Side-chain edits in a minibinder against a DUF6841 protein

The target is a DUF6841 domain-containing protein from Flavobacteriales: MVRRLILLLLFITLVSCDSKSDLKVDSTIEQTFTNYVEYWSDGDFDKIVNDIYGVPFVLYNQDSTVVMNTEKEVKDFLISAFETLDSNNYGYSIRNKWEHFKSDKNLSIIEMNFTRYLKDSTIMGASERSTSYILRKYNGNHKIVGMIPHTPISE

The starting design is a 69-residue minibinder: MTEAEREFQELLRQGKEDLGFTPEELAEIQRQFDEAVREASASPAEADRAAEEFVREVRNFQSTIRAFP

This is the structural model for those sequences.
């Protein structure tokens, strides 16, 4: 009885230590999108470039494909898009929901639904917007490598 | 009205309602459209092609802005 208890305590201790040491390294896809919405709303493009987006990065517009092969191209792209919204009184965004489709071991597709707010916290444009994202896993971390914007449903 | 002109008016409506474009920005986009068509005024076919190209550019720009949270 005493031997069993000692072995059980040792096992629990070992498992707890190993589990705790790895939690921060294995960021979830949900945490990636939580950080993305926060960094975007704050205009923190360096964090998006470093932690959220991967290169090559591809935007699938309705009539063309935009490929950005460098972090500089991605940063210039982020700045231009943010300044367009900010000049029209953009404040911040809130994620409403998201759906995950795992395509393979290292490849996922996410659809995120979100709302934009003006600086006075009223809704900016359509109340429900969505974008589909392509994620690739690099060294244990998920990065967004592609976007497919959706036209909001009018009402 | 041509198909390109109809699509252009819908893109202006979307720019106002979805992306927050001001009346001044919408007027500037309209002015640029009119100028692009006028510069291609050698024939109705050239004007329509210029309108279609301008519409495509605005559509892609709006798609880009919509991609971000």
């Amino acid at each position: 009885m005493v031997r069993r208890l000692i072995l059980l305590l040792l096992f629990i201790t070992l498992v707890s230590c190993d589990s705790k040491s790895d939690l921060k390294v294995d960021s979830t896809i949900e945490q990636t999108f939580t950080n993305y919405v926060e960094y975007w709303s704050d205009g923190d493009f360096d964090k998006i470039v470093n932690d959220i987006y991967g290169v090559p990065f591809v935007l699938y517009n309705q009539d063309s494909t935009v490929v950005m092969n460098t972090e500089k191209e991605v940063k210039d792209f982020l700045i231009s898009a943010f300044e367009t919204l900010d000049s029209n009184n953009y404040g911040y965004s809130i994620r409403n929901k998201w759906e995950h489709f795992k395509s393979d071991k290292n490849l996922s597709i996410i659809e995120m639904n979100f709302t934009r707010y003006l600086k006075d916290s009223t809704i900016m444009g359509a109340s429900e917007r969505s974008t589909s994202y392509i994620l690739r896993k690099y060294n244990g971390n998920h990065k967004i490598v592609g976007m497919i914007p959706h036209t909001p449903i009018s009402e | 009205m041509t198909e390109a002109e109809r699509e252009f008016q819908e893109l202006l409506r979307q720019g106002k309602e979805d992306l927050g474009f001001t009346p001044e920005e919408l007027a500037e986009i309209q002015r640029q459209f009119d100028e692009a068509v006028r510069e291609a005024s050698a024939s109705p076919a050239e004007a329509d092609r210029a309108a279609e190209e301008f519409v495509r550019e605005v559509r892609n720009f709006q798609s880009t802005i919509r991609a971000f949270p």

The target site combines a hydrophobic pocket (Tyr36, Trp40, Phe77, Met112, Met147), a helix face (Ala81, Thr84, Leu85, Asn88) and a polar loop (Asn61 to Ser64). The binder's third helix runs past that loop, and its last residues, Phe68 and Pro69, enter the pocket.

All structures, and all verdicts on binding, are computed rather than measured. Each mutant is made from and compared with the reference, the best binder so far, which at first is the starting design.

Problem: Only mutants with better predicted binding are worth keeping. Does Ala67→Gln qualify?

Solution: It doesn't; predicted binding goes down. Ala67, at the end of the binder's third helix, lies against target Met147 and Pro149, and its backbone hydrogen-bonds to target Thr131 and Tyr133. Glutamine also reaches target Leu59, Tyr60 and Asn61, but the Tyr133 bond is lost and binder Thr64 leaves Leu59. The longer side chain may disturb its neighbours.

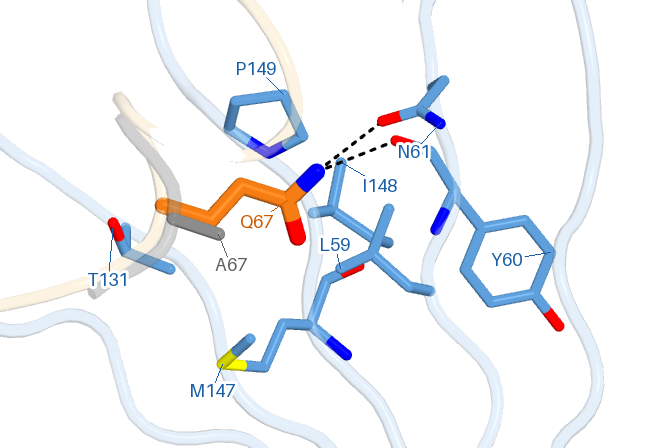
Ala67→Gln near target Leu59, Tyr60, Asn61 and Met147, with the old side chain gray, the new one orange and target residues blue. Throughout, dashed lines are the polar contacts of just the one model drawn; the description keeps to bonds found in a majority of the models.

Problem: Describe how the Ile65→Phe mutant binds compared with the reference.

Solution: It is predicted to bind more weakly. Both residues, in the third helix, touch target Ala81, Thr84 and Leu85 and make a backbone hydrogen bond to target Arg116. Binder Pro69 gains a bond to target Trp40, but binder Phe61 loses contact with Thr84, suggesting that a rigid ring fits this face awkwardly.

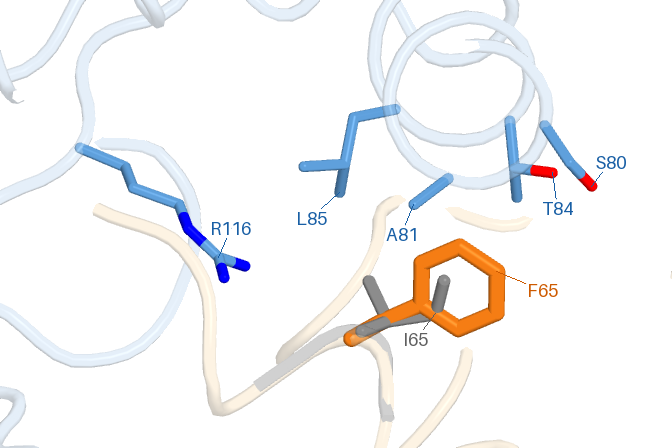
Ile65→Phe beside target Ala81, Thr84, Leu85 and Arg116.

Problem: Is complex formation favoured or disfavoured by Arg56→Tyr?

Solution: Neither; predicted binding is about the same. Tyrosine rests against target Asp63 as this third-helix arginine does, and binder Ser63 gains a hydrogen bond to the backbone of target Gln62. The positive charge seems dispensable, but without a gain the edit is not kept.

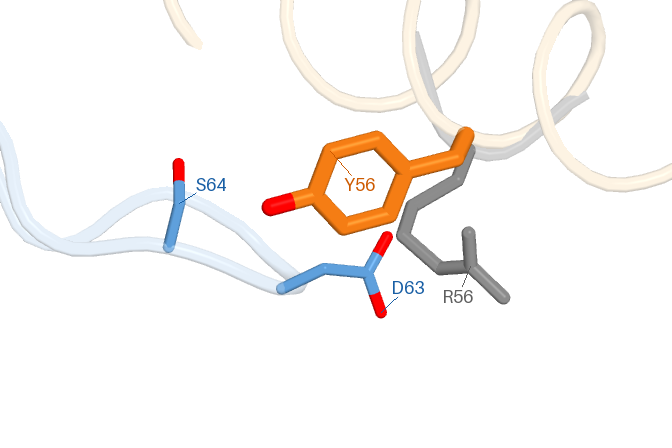
Arg56→Tyr beside target Asp63 and Ser64.

Problem: What do Leu19→Ala, Arg66→Tyr and Pro69→Ala together do to affinity?

Solution: They lower predicted affinity sharply. Binder Pro69 nestles among target Tyr36, Val37, Trp40 and Met112; alanine touches only Tyr36 of these and loses the backbone bond to target Arg116. Binder position 19 gives up glancing contacts, while Tyr66 keeps the arginine's contacts and adds target Thr151. An underfilled pocket is a plausible cause, though no edit is isolated.

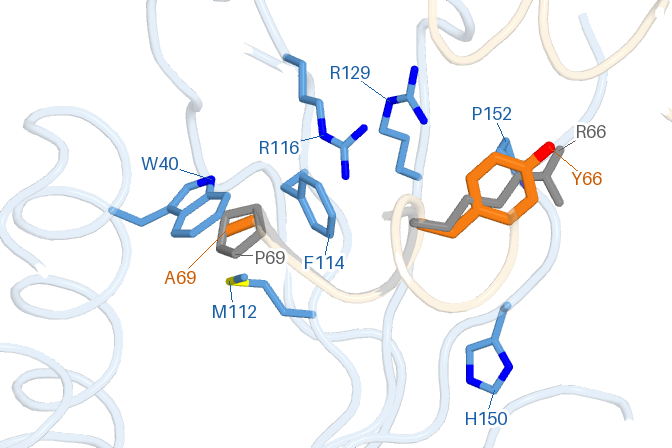
Pro69→Ala and Arg66→Tyr with target Trp40, Met112, Arg116 and Pro152.

Problem: Estimate whether combining Phe21→Ser, Asn60→Trp and Ile65→Tyr improves, impairs or maintains binding.

Solution: It is expected to impair binding. Binder Asn60 hydrogen-bonds to target Ser64 and the Asp63 backbone, whereas tryptophan only leans on target Val66. Binder Tyr65 keeps the isoleucine's contacts, and Ser21 loses a light touch on target Thr84 and Asn88. The missing loop bonds may matter, but any of the edits could contribute.

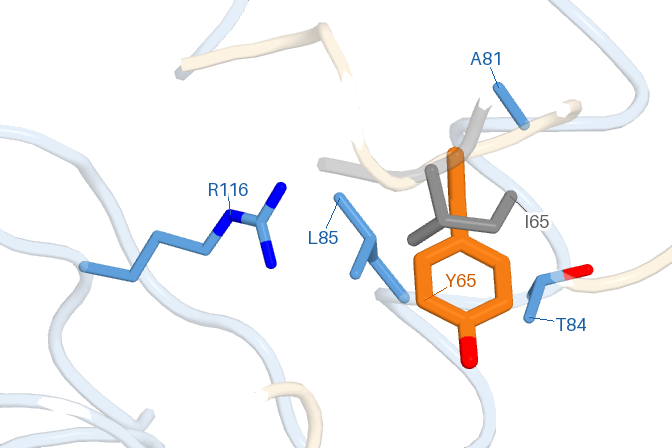
Ile65→Tyr beside target Ala81, Thr84, Leu85 and Arg116.

Problem: Is the mutant with Asp18→Pro, Ala67→Val and Pro69→Asp an improvement over the reference?

Solution: No, it is predicted to be a large step backward. It has no reliable modelled placement, so its contacts are unknown. Aspartate would bring a charge into the hydrophobic pocket, branched valine could crowd target Met147 and Pro149, and proline could distort the first helix where it bonds to target Arg129.

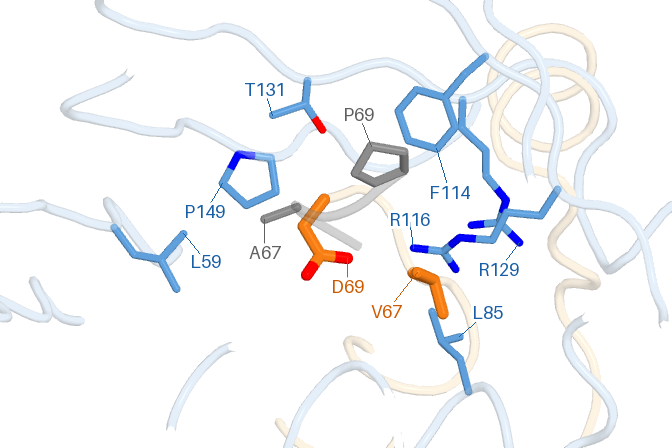
Pro69→Asp and Ala67→Val, laid onto the reference pose, with target Leu59, Phe114, Arg116 and Pro149.

Problem: If only a gain in binding earns a place, does Asp18→Thr qualify?

Solution: It doesn't; computed binding falls. Either residue, in the first helix, hydrogen-bonds through its backbone to target Arg129, so the contacts do not explain the result. A negative charge near that arginine may be useful.

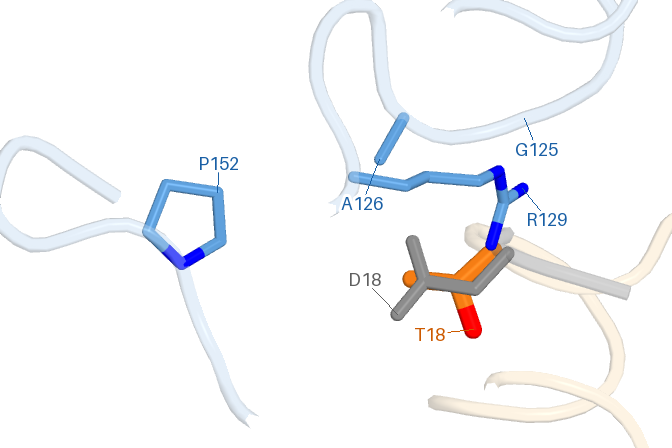
Asp18→Thr near target Gly125, Ala126 and Arg129.

Problem: How does the Phe68→Pro mutant bind relative to the reference?

Solution: It is predicted to bind far more weakly. Binder Phe68 fills the space among target Trp40, Phe77, Leu78, Ala81 and Met147. Proline touches target Tyr36, Trp40 and Phe77 but misses the rest, and the binder shifts, losing contacts at its Asn60, Phe61 and Ile65. The large ring appears to anchor the whole arrangement.

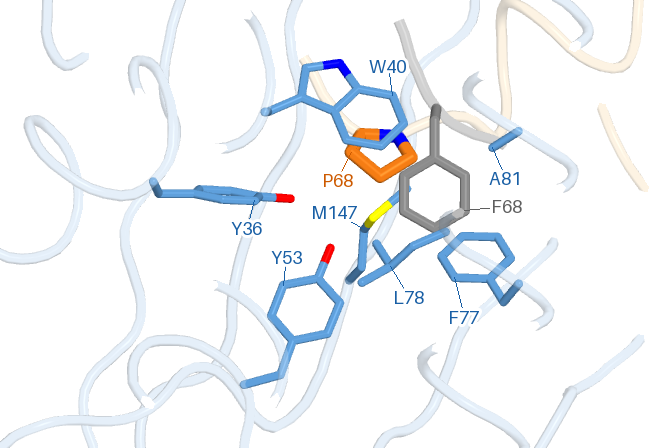
Phe68→Pro among target Trp40, Phe77, Leu78 and Met147.

Problem: Do Phe21→Ala, Ala67→Tyr and Phe68→Tyr together favour or disfavour complex formation?

Solution: They strongly disfavour it in the prediction. Binder Tyr67 adds contacts with target Leu59, Tyr60 and Phe77 but loses the backbone bond to target Thr131. Binder Tyr68 keeps the pocket contacts and adds target Tyr53, while Ala21 makes no lasting contact. Crowding or a buried hydroxyl could be responsible; more contacts need not mean a better fit.

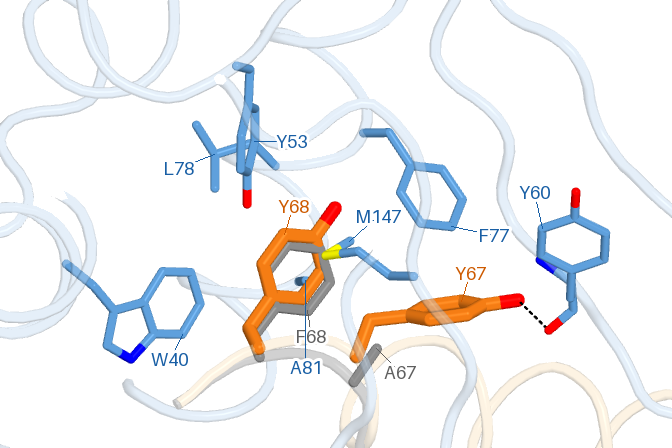
Phe68→Tyr and Ala67→Tyr with target Trp40, Tyr53, Tyr60 and Phe77.

Problem: What does Arg66→Gln do to the binder's affinity?

Solution: Nothing meaningful; predicted affinity holds steady. This third-helix position stops touching target Pro152 but keeps its backbone hydrogen bond to target Thr131. The arginine side chain apparently adds little, and the reference stays as it is.

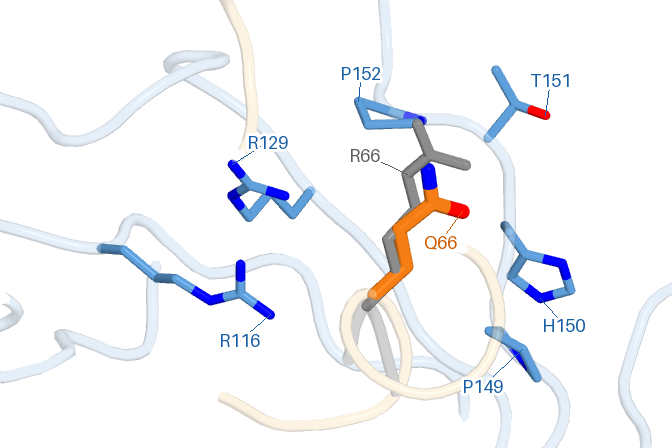
Arg66→Gln near target Arg129, Thr151 and Pro152.

Problem: Estimate the combined effect of Ser63→His, Arg66→Trp and Pro69→Met on binding.

Solution: They are expected to impair it severely, and the mutant cannot be placed on the target with confidence. In the reference, these positions meet target Asn61, target Pro152 and the pocket, respectively. Each replacement is bulkier, so crowding is possible, but there are no new contacts to confirm it.

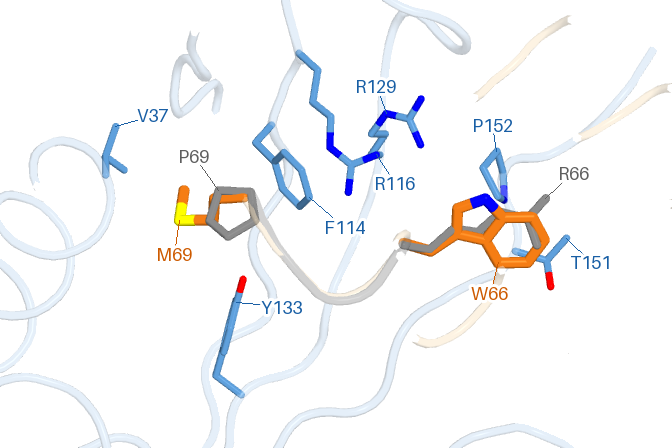
Pro69→Met and Arg66→Trp with target Val37, Phe114, Arg129 and Pro152.

Problem: Is the Asn60→Ser mutant an improvement over the reference?

Solution: No, it is predicted to be on par. Serine gives up the asparagine's bond to the backbone of target Asp63, keeps one to target Ser64 and forms one to target Asn61. A small polar side chain seems sufficient beside this loop.

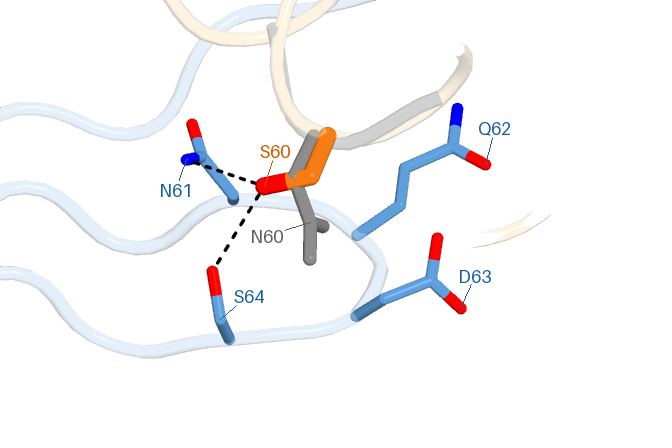
Asn60→Ser beside target Asn61, Gln62, Asp63 and Ser64.

Problem: Does the mutant with Asp18→Leu, Asn60→His and Ala67→Met qualify as a gain in binding?

Solution: It doesn't; predicted binding drops steeply, and no trustworthy arrangement of the complex emerges. The edits remove a charge near target Arg129, replace a hydrogen-bonding partner of the polar loop and add bulk beside target Met147. Their separate costs are unknown.

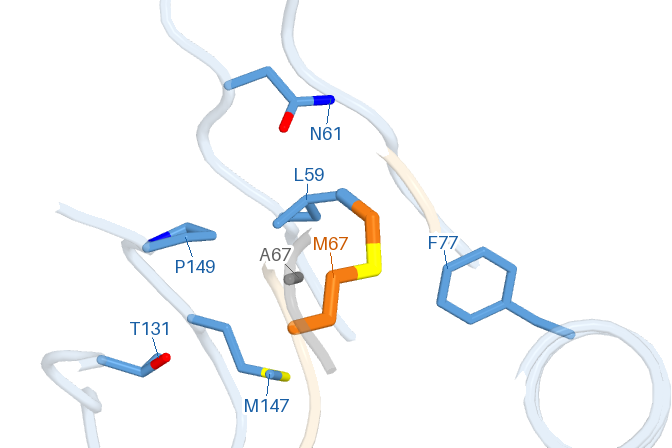
Ala67→Met near target Leu59, Phe77, Met147 and Pro149.

Problem: Describe how the Ile65→Met mutant binds compared with the reference.

Solution: It is predicted to bind more tightly, and it becomes the reference. Methionine meets target Ala81, Thr84 and Leu85 and keeps the backbone bond to target Arg116, just as isoleucine does, so the contacts alone do not explain the gain. A flexible, unbranched chain may settle against this helix better than branched isoleucine or an aromatic ring.

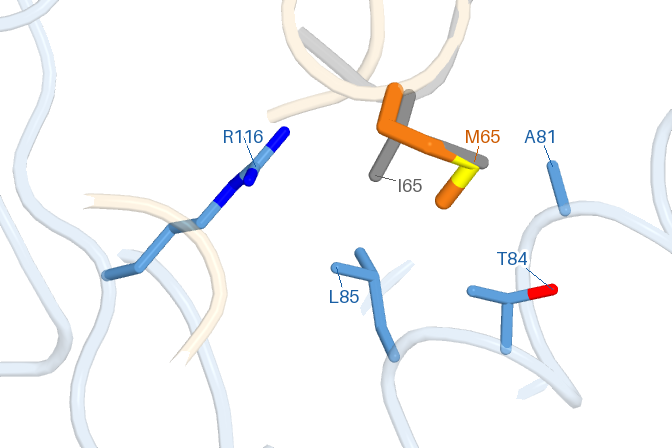
Ile65→Met beside target Ala81, Thr84, Leu85 and Arg116.

Problem: Is complex formation favoured or disfavoured by Leu19→Pro, Phe21→Glu and Glu25→Gln together?

Solution: It is predicted to be disfavoured. Binder Pro19 trades faint contacts for a backbone bond to target Asn88, which position 21 still grazes and position 25 still hydrogen-bonds. Binder Asp18 swaps its bond to target Arg129 for a salt bridge with target Arg116. Losing hydrophobic side chains and putting proline in the first helix may unsettle this region.

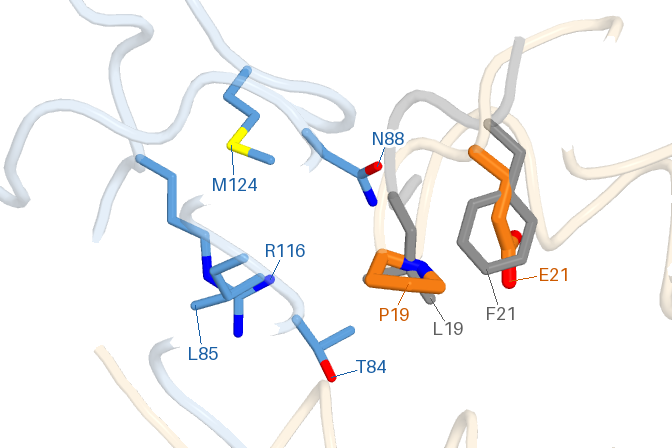
Leu19→Pro and Phe21→Glu with target Thr84, Asn88, Arg116 and Met124.

Problem: What does Ala67→Gln do to affinity now that the binder carries Met65?

Solution: It lowers predicted affinity again. Glutamine adds contact with target Leu59 and bonds to target Asn61 and the Tyr60 backbone. This time it keeps the alanine's backbone bonds, but binder Arg66 loses its own to target Thr131. Once more, the added reach seems to carry a cost nearby.

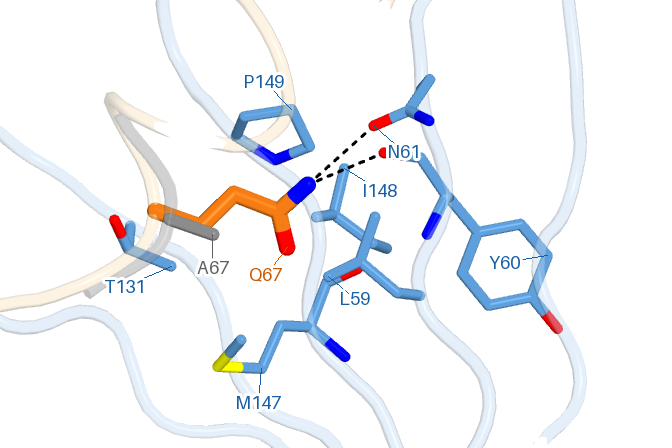
Ala67→Gln near target Leu59, Tyr60, Asn61 and Thr131.

Problem: Estimate whether Asn60→Tyr improves, impairs or maintains binding.

Solution: It is expected to impair binding. The tyrosine lies against target Asn61 and Val66 and bonds to Asn61 through its backbone, but the asparagine's bonds to target Asp63 and Ser64 disappear. Binder Ser63 and Thr64 also lose interactions with Asn61. Since serine is tolerated here, the ring is probably too bulky for the loop.

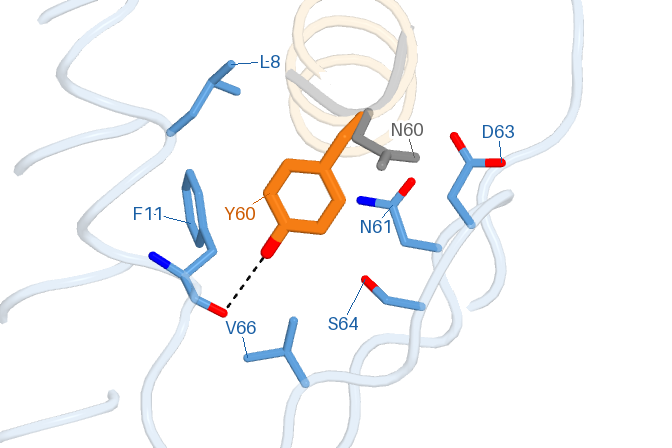
Asn60→Tyr, with the reference binder laid onto the new pose, near target Asn61, Asp63, Ser64 and Val66.

Problem: Is the mutant with Arg66→Leu, Ala67→Leu and Pro69→Ala an improvement over the reference?

Solution: No, it is predicted to be much worse, with no dependable bound structure. The original residues meet target Thr151 and Pro152, target Met147 and Pro149, and the pocket, respectively. Pro69→Ala also appears in an earlier large loss, which points toward an underfilled pocket, though the leucines may contribute.

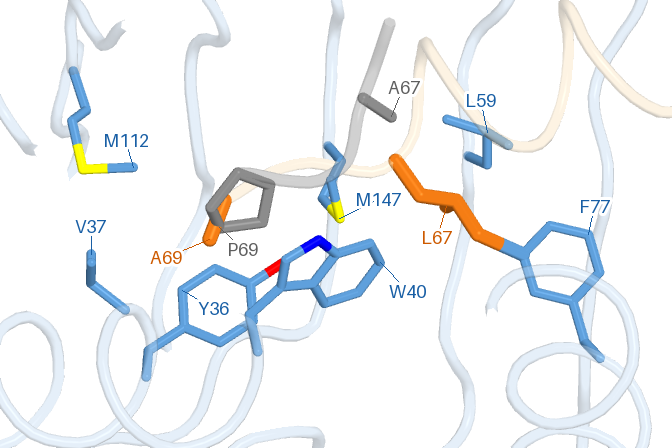
Pro69→Ala and Ala67→Leu with target Tyr36, Trp40, Leu59 and Met147.

Problem: Only improved binding counts. Does the combination of Pro23→Asp, Glu25→Phe and Ala67→Gln qualify?

Solution: It qualifies; predicted binding goes up, and all three edits are kept. In the binder's second helix, Phe25 replaces a hydrogen bond to target Asn88 with packing against target Thr84 and Asn88, and binder Phe21 now settles on both. Binder Asp18 gains a backbone bond to target Ala126, while position 23 has no stable contact before or after. Binder Gln67 adds target Leu59 and the Tyr60 backbone but drops the bond to target Tyr133, and binder Arg66 loses its bond to target Thr131. Because Ala67→Gln alone is unfavourable, the gain plausibly comes from the second-helix edits or from the combination.

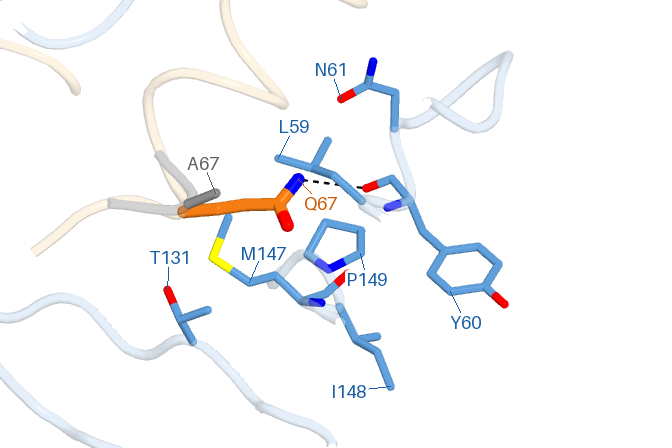
Ala67→Gln near target Leu59, Tyr60, Met147 and Pro149.

The best design carries Pro23→Asp, Glu25→Phe, Ile65→Met and Ala67→Gln. Its interface is modelled with confidence, and it is predicted to bind far better than the start: MTEAEREFQELLRQGKEDLGFTDEFLAEIQRQFDEAVREASASPAEADRAAEEFVREVRNFQSTMRQFP

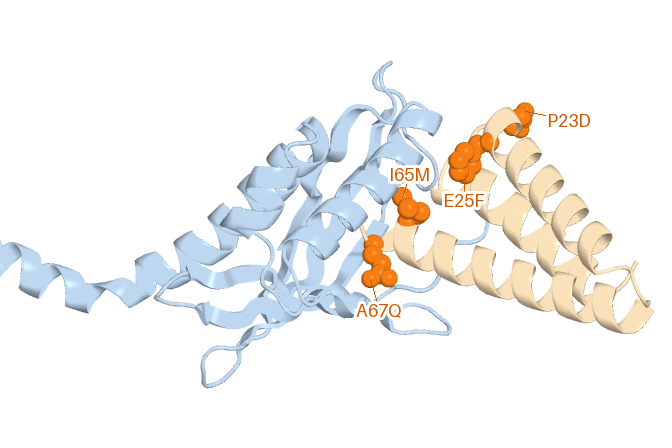
The whole final complex, with the target pale blue, the binder pale orange and side chains that differ from the start as orange spheres.

For this target, the predictions favour a binder ending in Phe68 and Pro69, which fill the hydrophobic pocket and offer their backbones to target Arg116. Proline at 68 is very costly, as is every replacement of Pro69 tried, though those always come with other edits. Against the target's helix face, the predictions prefer flexible methionine at binder position 65 to isoleucine or a ring. The best design also lays its Phe21 and Phe25 on target Thr84 and Asn88, although Phe25 is never tested alone.

Beside the polar loop, they favour a small hydrogen-bonding residue at binder position 60, asparagine or serine, and near target Arg129 they prefer aspartate to threonine at 18. Binder positions 56 and 66 each tolerate the single edit tried. At 67, glutamine succeeds only alongside the second-helix edits, so alanine is otherwise the safer choice. The changes to avoid are aromatic rings at 60 and 65, loss of the terminal pocket residues and, on the weaker evidence of combined edits, larger hydrophobic side chains at 67.